How does a binder grip a surface that is both greasy and charged? This site on a CinA C-terminal domain-containing protein from Actinomycetota combines helices, a strand and loops, with leucines and a phenylalanine among glutamates, a lysine and an arginine. A partner has to cover nonpolar atoms without stranding polar ones.

Target sequence: MTALLAARVVKACIDTGVTLATAESLTAGLVAARIAEVPGCSAMLRGGVIAYATDVKAQVLGLNQISLEQVVSEEVASQLAQAATRVLGSDIGVGTTGVAGPDWLAGQPPGTVWIAVFDARSDVTLTTRLELKGDRAAIREGTVFASLELVLALLAKAGE

Starting nanobody (VHH): QVQLQESGGGLVQAGGSLKLSCTASGLTFSKYGVGWFRQIARKKREFVASIGGIAGIKNYLDSVKGRFIISRDDAKNTLYLQMNSLKPEDTAVYYCAASNYSLEEEVVDFDGYWGQGTQVTVSS

Backbone model:
């Protein structure tokens, strides 16, 4: 079994001398865990915070006061990514928030996900909104792969 | 209703080329991880190549790297696989797939969309 995207993220970070951390809601640590499957990841993976509950996002990560109605949003994903770099001392932060289902959350259907990746060195953020299909596991796993791909896109922009 | 339809398979001599196509209806390829898998008779399906839905990152099975080229035409919602320098070992049924997941991993038991398959036969 190969985790091709995760291995590419680890190699790209090591090759460019950058570190990465995550702040994860719906994925509950799966992004960091997928990266941790790659031997040598300790050279770039600082860690992650699972900020599942809305109030934990404020209390642990210092996010601006966010109502439940806004928890699945571009703004919250961006703040999670930024907070990951601040709290864990990394160059790059990854933020995930969304609706894994089967129930709706904050007026959003299952599969509605926002991810953000942030480069603290350049103050650049990339975000994307996903409309994922499948059950809870499929939505969480799709978010993991999309997050890793977005990190690679961020790193490619940094080399320009 | 999602439907993926492959075409372009056939019989070809070793060293030859084929180009596979996959047209989708009911989903937009550019929003999914999309790719090609193949199944050699009496074996598990194996990953061949993929394109990511976020940044268009391409991945290839090591044994086809440098010989196969995956591409996507978003305007036609069509995925392609250009297969060059074909070997008898490449003989298989080739399947088009789309998924939330990255397609560089084994996909037999995850929730995705699959085409019907197209036979590629490479004679020595």
């Amino acid at each position: 079994m190969t985790a091709l995207l995760a291995a590419r993220v680890v190699k790209a970070c090591i090759d460019t001398g950058v570190t990465l951390a995550t702040a994860e809601s719906l994925t509950a640590g799966l992004v960091a865990a997928r990266i941790a499957e790659v031997p040598g990841c300790s050279a770039m993976l600082r860690g992650g915070v699972i900020a599942y509950a809305t109030d934990v996002k404020a209390q642990v990560l210092g996010l601006n006061q966010i109502s439940l109605e806004q928890v699945v949003s571009e703004e919250v994903a961006s703040q999670l990514a930024q907070a990951a770099t601040r709290v864990l001392g990394s160059d790059i932060g990854v933020g995930t928030t969304g609706v894994a289902g089967p129930d709706w959350l904050a007026g959003q259907p299952p599969g509605t996900v926002w991810i953000a990746v942030f480069d603290a060195r350049s103050d650049v953020t990339l975000t994307t909104r996903l409309e994922l299909k499948g059950d809870r596991a499929a939505i969480r796993e799709g978010t993991v792969f999309a997050s890793l791909e977005l990190v690679l896109a961020l790193l490619a922009k940094a080399g320009e | 209703q999602v439907q993926l339809q492959e075409s372009g398979g056939g019989l070809v001599q070793a060293g030859g080329s084929l180009k596979l196509s996959c047209t989708a209806s009911g989903l937009t390829f550019s929003k999914y991880g999309v790719g090609w898998f193949r199944q050699i008779a009496r074996k598990k399906r194996e990953f061949v190549a993929s394109i990511g839905g976020i940044a268009g990152i391409k991945n290839y099975l090591d044994s086809v790297k440098g010989r196969f080229i995956i591409s996507r035409d978003d305007a036609k919602n069509t995925l392609y696989l250009q297969m060059n320098s074909l070997k008898p070992e490449d003989t298989a049924v080739y399947y088009c797939a789309a998924s939330n997941y990255s397609l560089e991993e084994e996909v037999v038991d995850f929730d995705g969309y699959w085409g019907q398959g197209t036979q590629v036969t490479v004679s020595s």

Residues are numbered sequentially along each chain, not by an antibody scheme, and CDRs are the nanobody's binding loops. All structures and binding outcomes here are model predictions, so experiments might show otherwise. Each mutant is built from the current lead and compared with it.

## Mutant 1: positions 54 and 104

What happens when p.Ile54Val/p.Glu104Asp shortens side chains in the binder's CDR2 and CDR3?

Prediction: The mutant outperforms the start in silico and becomes the current lead. Val54 gives up the target's Thr128 but still rests against Ala146, Glu149 and Leu150, keeping the backbone hydrogen bond to Glu149. Asp104 touches the target's Leu4, where glutamate also reached Leu5. These trimmed contacts do not explain the gain, and neither swap can be credited alone.

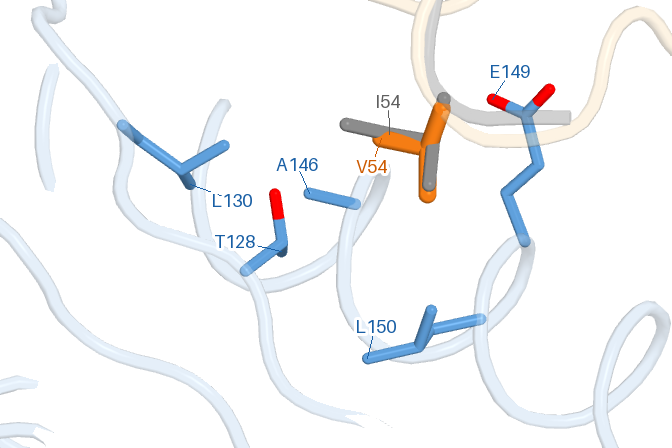
The p.Ile54Val swap near target Thr128, Ala146, Glu149 and Leu150, with the old side chain gray, the new one orange and target residues blue. Dashes in these pictures mark polar contacts in a single prediction; the text follows the consensus of the predictions, so the two can differ.

## Mutant 2: positions 100 and 101

How does CDR3 respond to p.Asn100Leu/p.Tyr101Thr?

Prediction: The mutant is far less likely to bind, by the model, and has no reliable placement. In the lead, Asn100 touches the target's Leu132 and Lys133 and hydrogen-bonds to the Lys133 backbone, while Tyr101 covers target Ala138, Glu141, Gly142 and Phe145. Leucine's side chain cannot hydrogen-bond and threonine covers less surface, so either could be responsible.

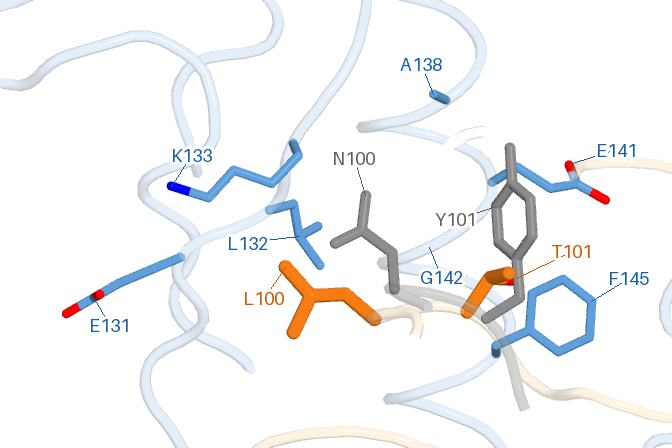
The p.Asn100Leu/p.Tyr101Thr swaps overlaid on the lead's pose, near target Leu132, Lys133, Glu141 and Phe145.

## Mutant 3: position 100

What does p.Asn100Asp do, keeping the shape but adding a charge?

Prediction: It gives a much poorer predicted binder, with no dependable pose. Asparagine can donate a hydrogen bond to the target's Lys133 backbone, whereas the aspartate side chain only accepts them. Leucine also lacks a donor, which suggests that the amide matters.

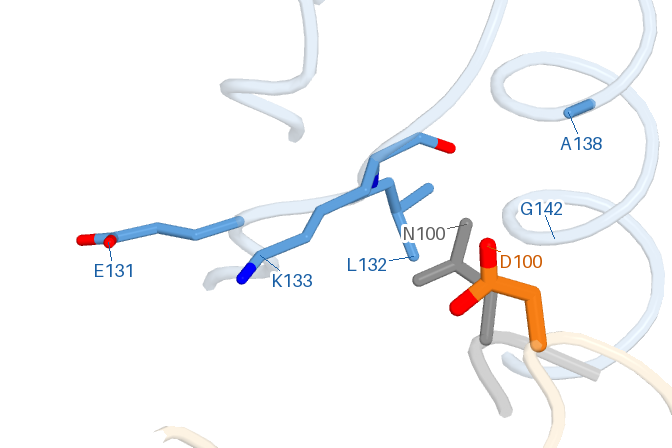
The p.Asn100Asp swap beside target Leu132, Lys133 and Ala138.

## Mutant 4: positions 57 and 101

What follows from p.Ile57Ser/p.Tyr101Leu, a swap each in CDR2 and CDR3?

Prediction: The pair underperforms badly in silico, and the model cannot settle on a complex. The lead's Ile57 lies against the target's Glu149 and Leu152, a surface that small, polar serine would cover poorly. Leucine meanwhile removes the ring lying on target Phe145. This mutant alone cannot separate the effects.

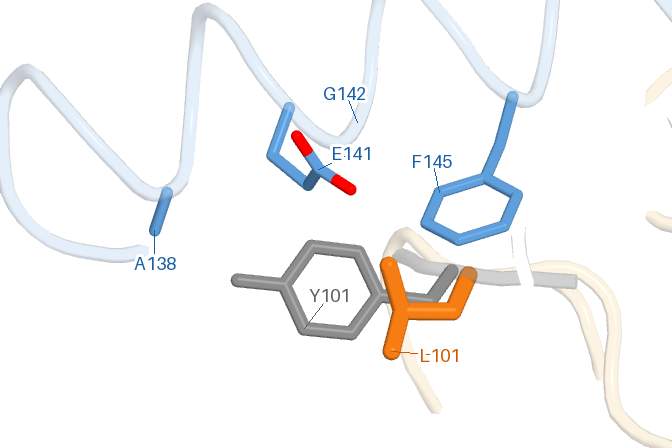
The p.Tyr101Leu swap near target Ala138, Glu141, Gly142 and Phe145.

## Mutant 5: position 53

What is the effect of adding a branched side chain to CDR2 with p.Gly53Ile?

Prediction: Modelled binding becomes far less likely, and the pose is uncertain. Gly53 only grazes the target's Glu149, but it directly precedes the residues that hydrogen-bond to it. The loop may need glycine's small size or its unusual backbone angles.

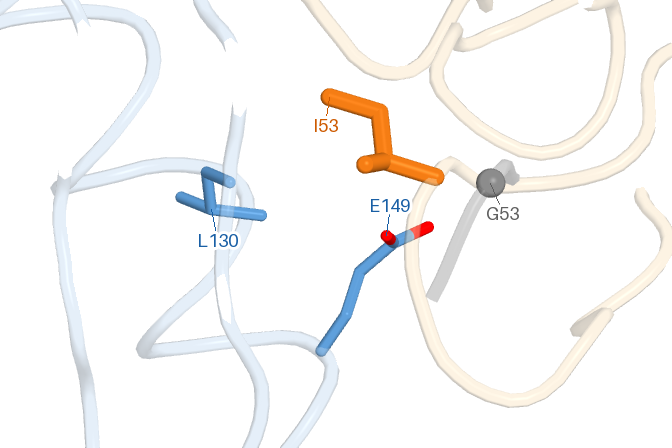
The p.Gly53Ile swap near target Leu130 and Glu149.

## Mutant 6: position 56

And what of p.Gly56Ala, which adds a methyl group further along CDR2?

Prediction: The mutant is on a par with the current lead in silico and is not carried forward. Ala56 makes the same backbone hydrogen bond to the target's Glu149 as glycine does. A main-chain contact can survive a side-chain change, and the methyl apparently adds little.

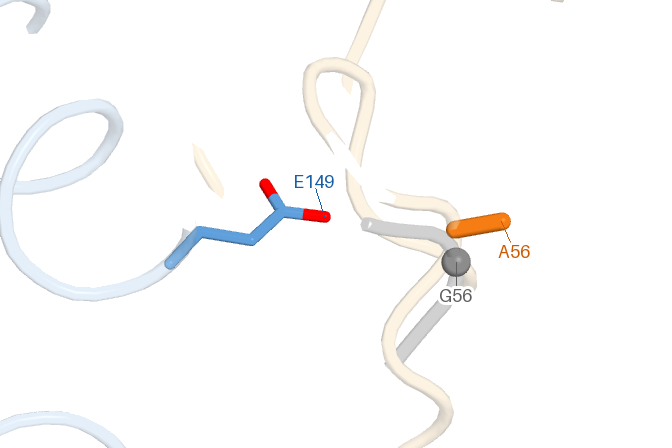
The p.Gly56Ala swap beside target Glu149.

## Mutant 7: position 55

How does the neighbouring position take p.Ala55Asn?

Prediction: This is a far poorer predicted binder, lacking a trustworthy pose. The lead's Ala55 nestles against the target's Glu149 and shares a backbone hydrogen bond with it. A larger, polar side chain may upset that close approach.

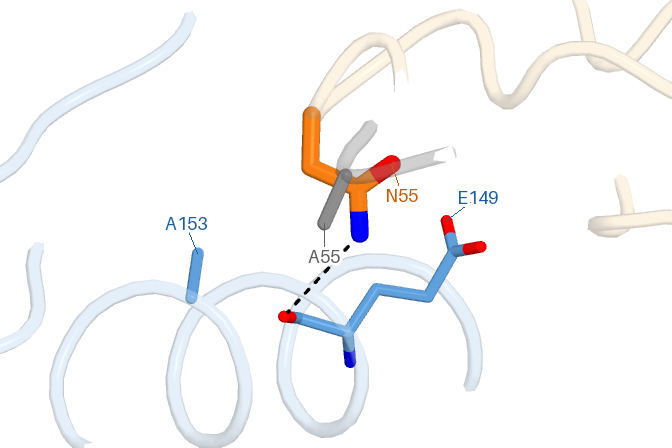
The p.Ala55Asn swap near target Glu149 and Ala153.

## Mutant 8: positions 53 and 105

What comes of p.Gly53Lys/p.Glu105Phe, which puts a positive charge in CDR2 and a ring in CDR3?

Prediction: The mutant underperforms by a wide margin in silico, with no credible placement. In the lead, Gly53 just brushes the target's Glu149, and Glu105 its Leu4. Lysine and phenylalanine look like natural partners for those residues, but the isoleucine result suggests that filling position 53 could be enough to spoil the fit. The effect of Phe105 remains unknown.

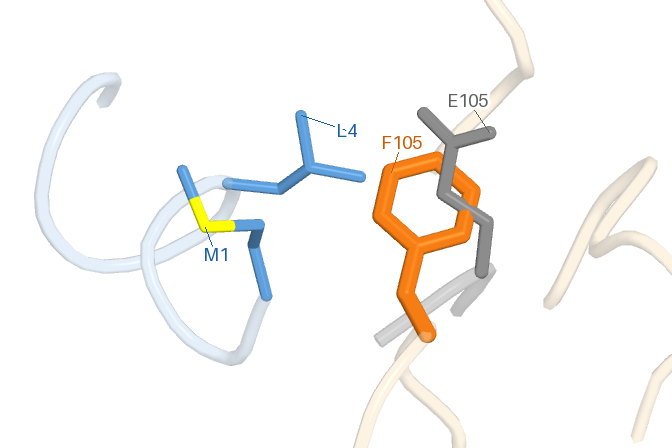
The p.Glu105Phe swap near target Met1 and Leu4.

## Mutant 9: position 101

What does p.Tyr101Leu do by itself?

Prediction: It makes a better predicted binder, which takes over as the current lead. Leu101 keeps the target's Glu141 and Phe145 while releasing Ala138 and Gly142. Elsewhere, the binder's Val107 gains contact with target Met1, and its Asn100 stops packing against target Lys133. A compact hydrophobic side chain may let CDR3 settle more comfortably. The result also points to Ser57 as the likely problem in mutant 4.

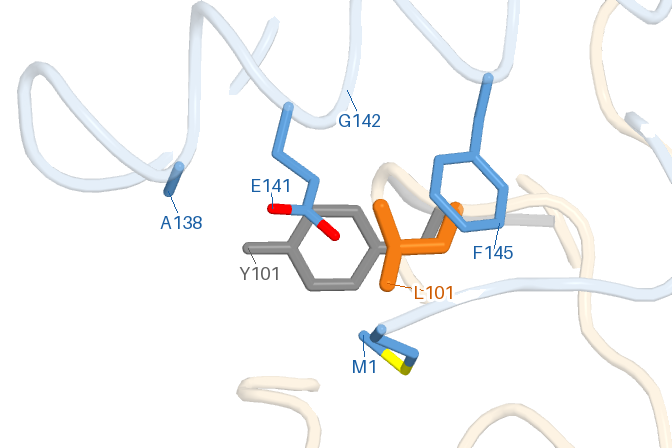
The p.Tyr101Leu swap with target Met1, Ala138, Glu141, Gly142 and Phe145.

## Mutant 10: positions 102 and 106

How does p.Ser102Lys/p.Glu106Ile fare, making CDR3 more positive?

Prediction: By the model, binding is much less likely, and no firm pose emerges. The lead's Ser102 hydrogen-bonds to the target's Glu149, while its Glu106 leans on target Leu4. Lysine may be too long to replace serine there, though Ile106 could also contribute.

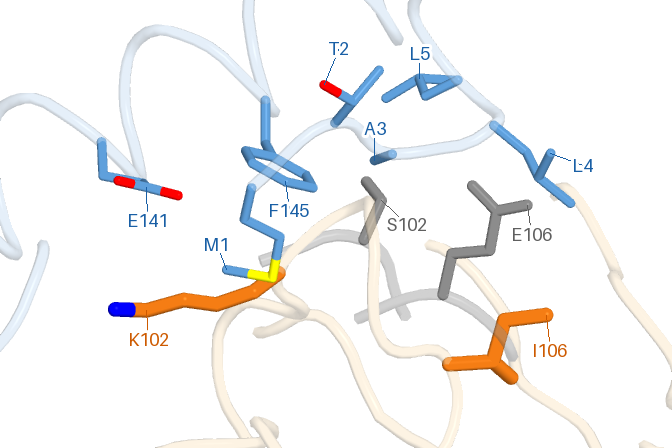
The p.Ser102Lys/p.Glu106Ile swaps overlaid on the lead's pose, near target Leu4, Leu5, Glu141 and Phe145.

## Mutant 11: positions 54 and 55

What happens to CDR2 with p.Val54Asn/p.Ala55Tyr?

Prediction: The mutant falls far behind in silico and cannot be placed with confidence. Asparagine brings a polar amide to where Val54 meets the target's Ala146 and Leu150. Tyrosine adds bulk where Ala55 sits close to target Glu149, echoing mutant 7. Either swap could disrupt the loop's backbone hydrogen bonds.

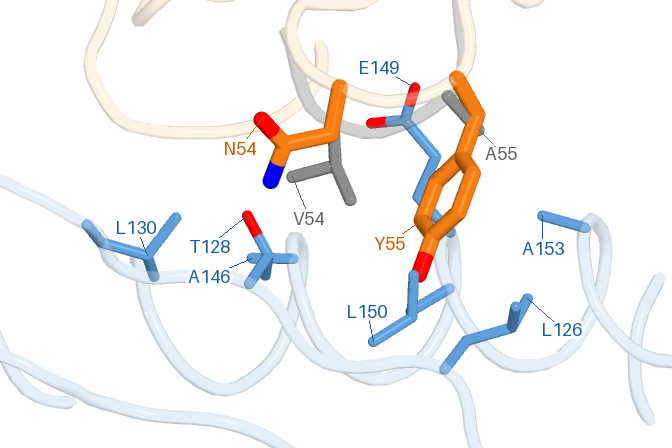
The p.Val54Asn/p.Ala55Tyr swaps overlaid on the lead's pose, near target Ala146, Glu149, Leu150 and Ala153.

## Mutant 12: position 102

What does the single CDR3 swap p.Ser102Arg bring?

Prediction: It yields a much poorer predicted binder, without a convincing pose. Arginine could in principle pair with the target's Glu149, to which Ser102 hydrogen-bonds. Together with the lysine mutant, this suggests that a long cation lacks room here, or is repelled by the target's nearby Arg8.

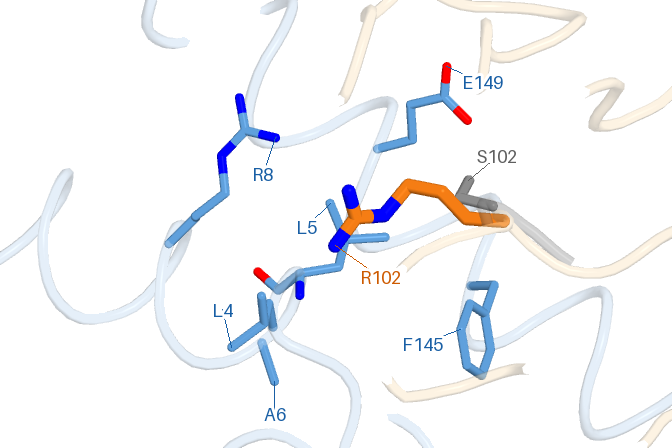
The p.Ser102Arg swap overlaid on the lead's pose, near target Leu5, Arg8, Phe145 and Glu149.

## Mutant 13: position 113

What results from enlarging the ring at the end of CDR3 with p.Tyr113Trp?

Prediction: The mutant outperforms the current lead in silico and replaces it. Trp113 lies against the target's Lys133, as tyrosine did, and the binder's Lys31 in CDR1 gains contact with target Glu131. The broader ring may suit lysine's long, positively tipped chain, although the new CDR1 contact could also help.

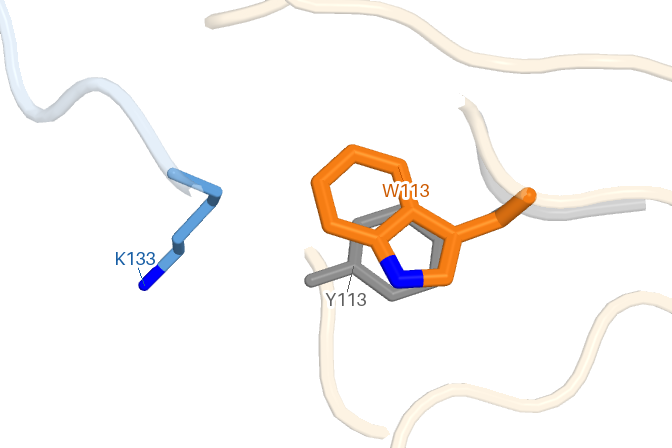
The p.Tyr113Trp swap beside target Lys133.

## Mutant 14: positions 53 and 104

How do the neutral polar side chains of p.Gly53Asn/p.Asp104Thr perform?

Prediction: The model rates binding as far less likely and finds no reliable arrangement. The lead's Asp104 touches the target's Leu4 and hydrogen-bonds to its backbone, a link threonine might not reproduce. However, every mutant replacing the binder's Gly53, at the edge of target Glu149, has fared badly, so Thr104 cannot be judged separately.

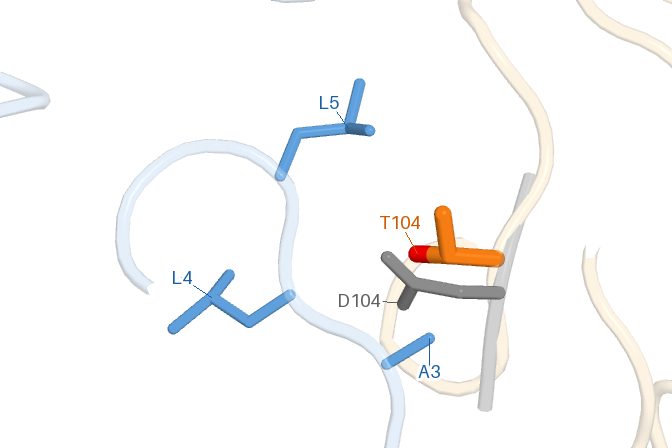
The p.Asp104Thr swap near target Ala3, Leu4 and Leu5.

## Mutant 15: position 101

What happens when p.Leu101Arg puts a positive charge at this CDR3 position?

Prediction: The mutant underperforms heavily in silico and is set aside. Arg101 forms a salt bridge with the target's Glu141, which leucine simply packed against, and still touches Phe145. But the binder's Val107 loses contact with target Met1 and Phe145. An exposed ion pair competes with water, and it probably cannot repay the lost nonpolar packing.

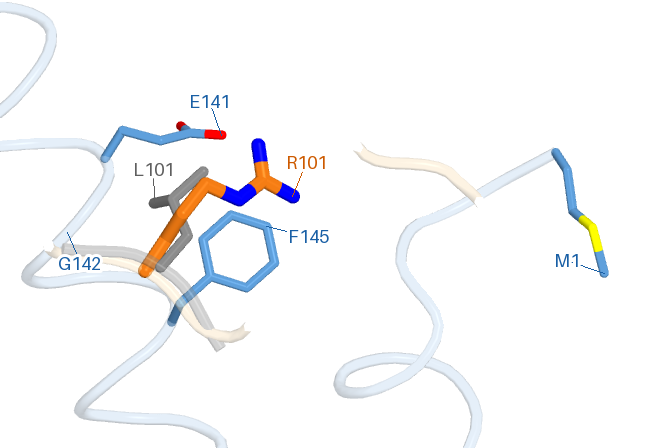
The p.Leu101Arg swap with target Met1, Glu141, Gly142 and Phe145.

## What this target wants

The best design is mutant 13, carrying p.Ile54Val/p.Tyr101Leu/p.Glu104Asp/p.Tyr113Trp. It is a far better predicted binder than the start, with a confidently modelled interface.

Final sequence: QVQLQESGGGLVQAGGSLKLSCTASGLTFSKYGVGWFRQIARKKREFVASIGGVAGIKNYLDSVKGRFIISRDDAKNTLYLQMNSLKPEDTAVYYCAASNLSLDEEVVDFDGWWGQGTQVTVSS

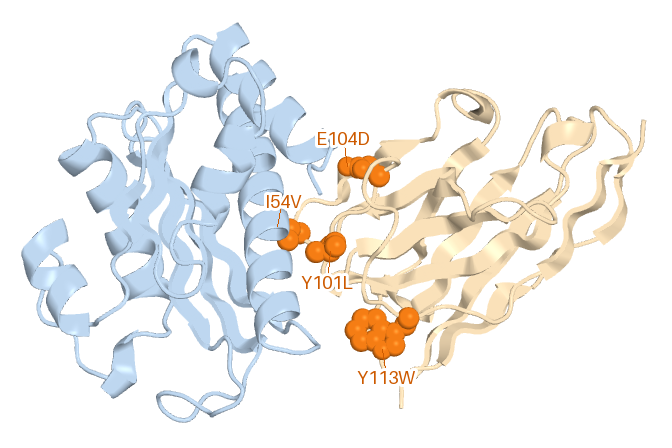
The whole final complex, with the target pale blue, the binder pale orange and side chains that differ from the start as orange spheres.

In CDR2, the predictions favor a backbone that hydrogen-bonds to the target's Glu149 through positions 54 to 56. That goes with glycine at 53, alanine at 55 and glycine or alanine at 56. Nonpolar Val54 and Ile57 cover target Leu150 and Leu152, respectively, while Asn59 hydrogen-bonds to target Arg8.

In CDR3, they favor asparagine at 100 for the backbone of target Lys133 and Ala138, leucine at 101 against target Phe145, and small serine at 102. Asp104 and its neighbouring glutamates meet target Leu4, and Val107 covers target Met1, Ala3 and Phe145. Tryptophan at 113 lies against target Lys133, while in CDR1 Lys31 forms a salt bridge with target Glu131 and Tyr32 hydrogen-bonds to that residue's backbone.

The predictions argue against bulk at binder positions 53 and 55, losing the amide at 100, and probably a small polar residue at 57. They also disfavor long positive side chains at 101 and 102, even with target glutamates close by.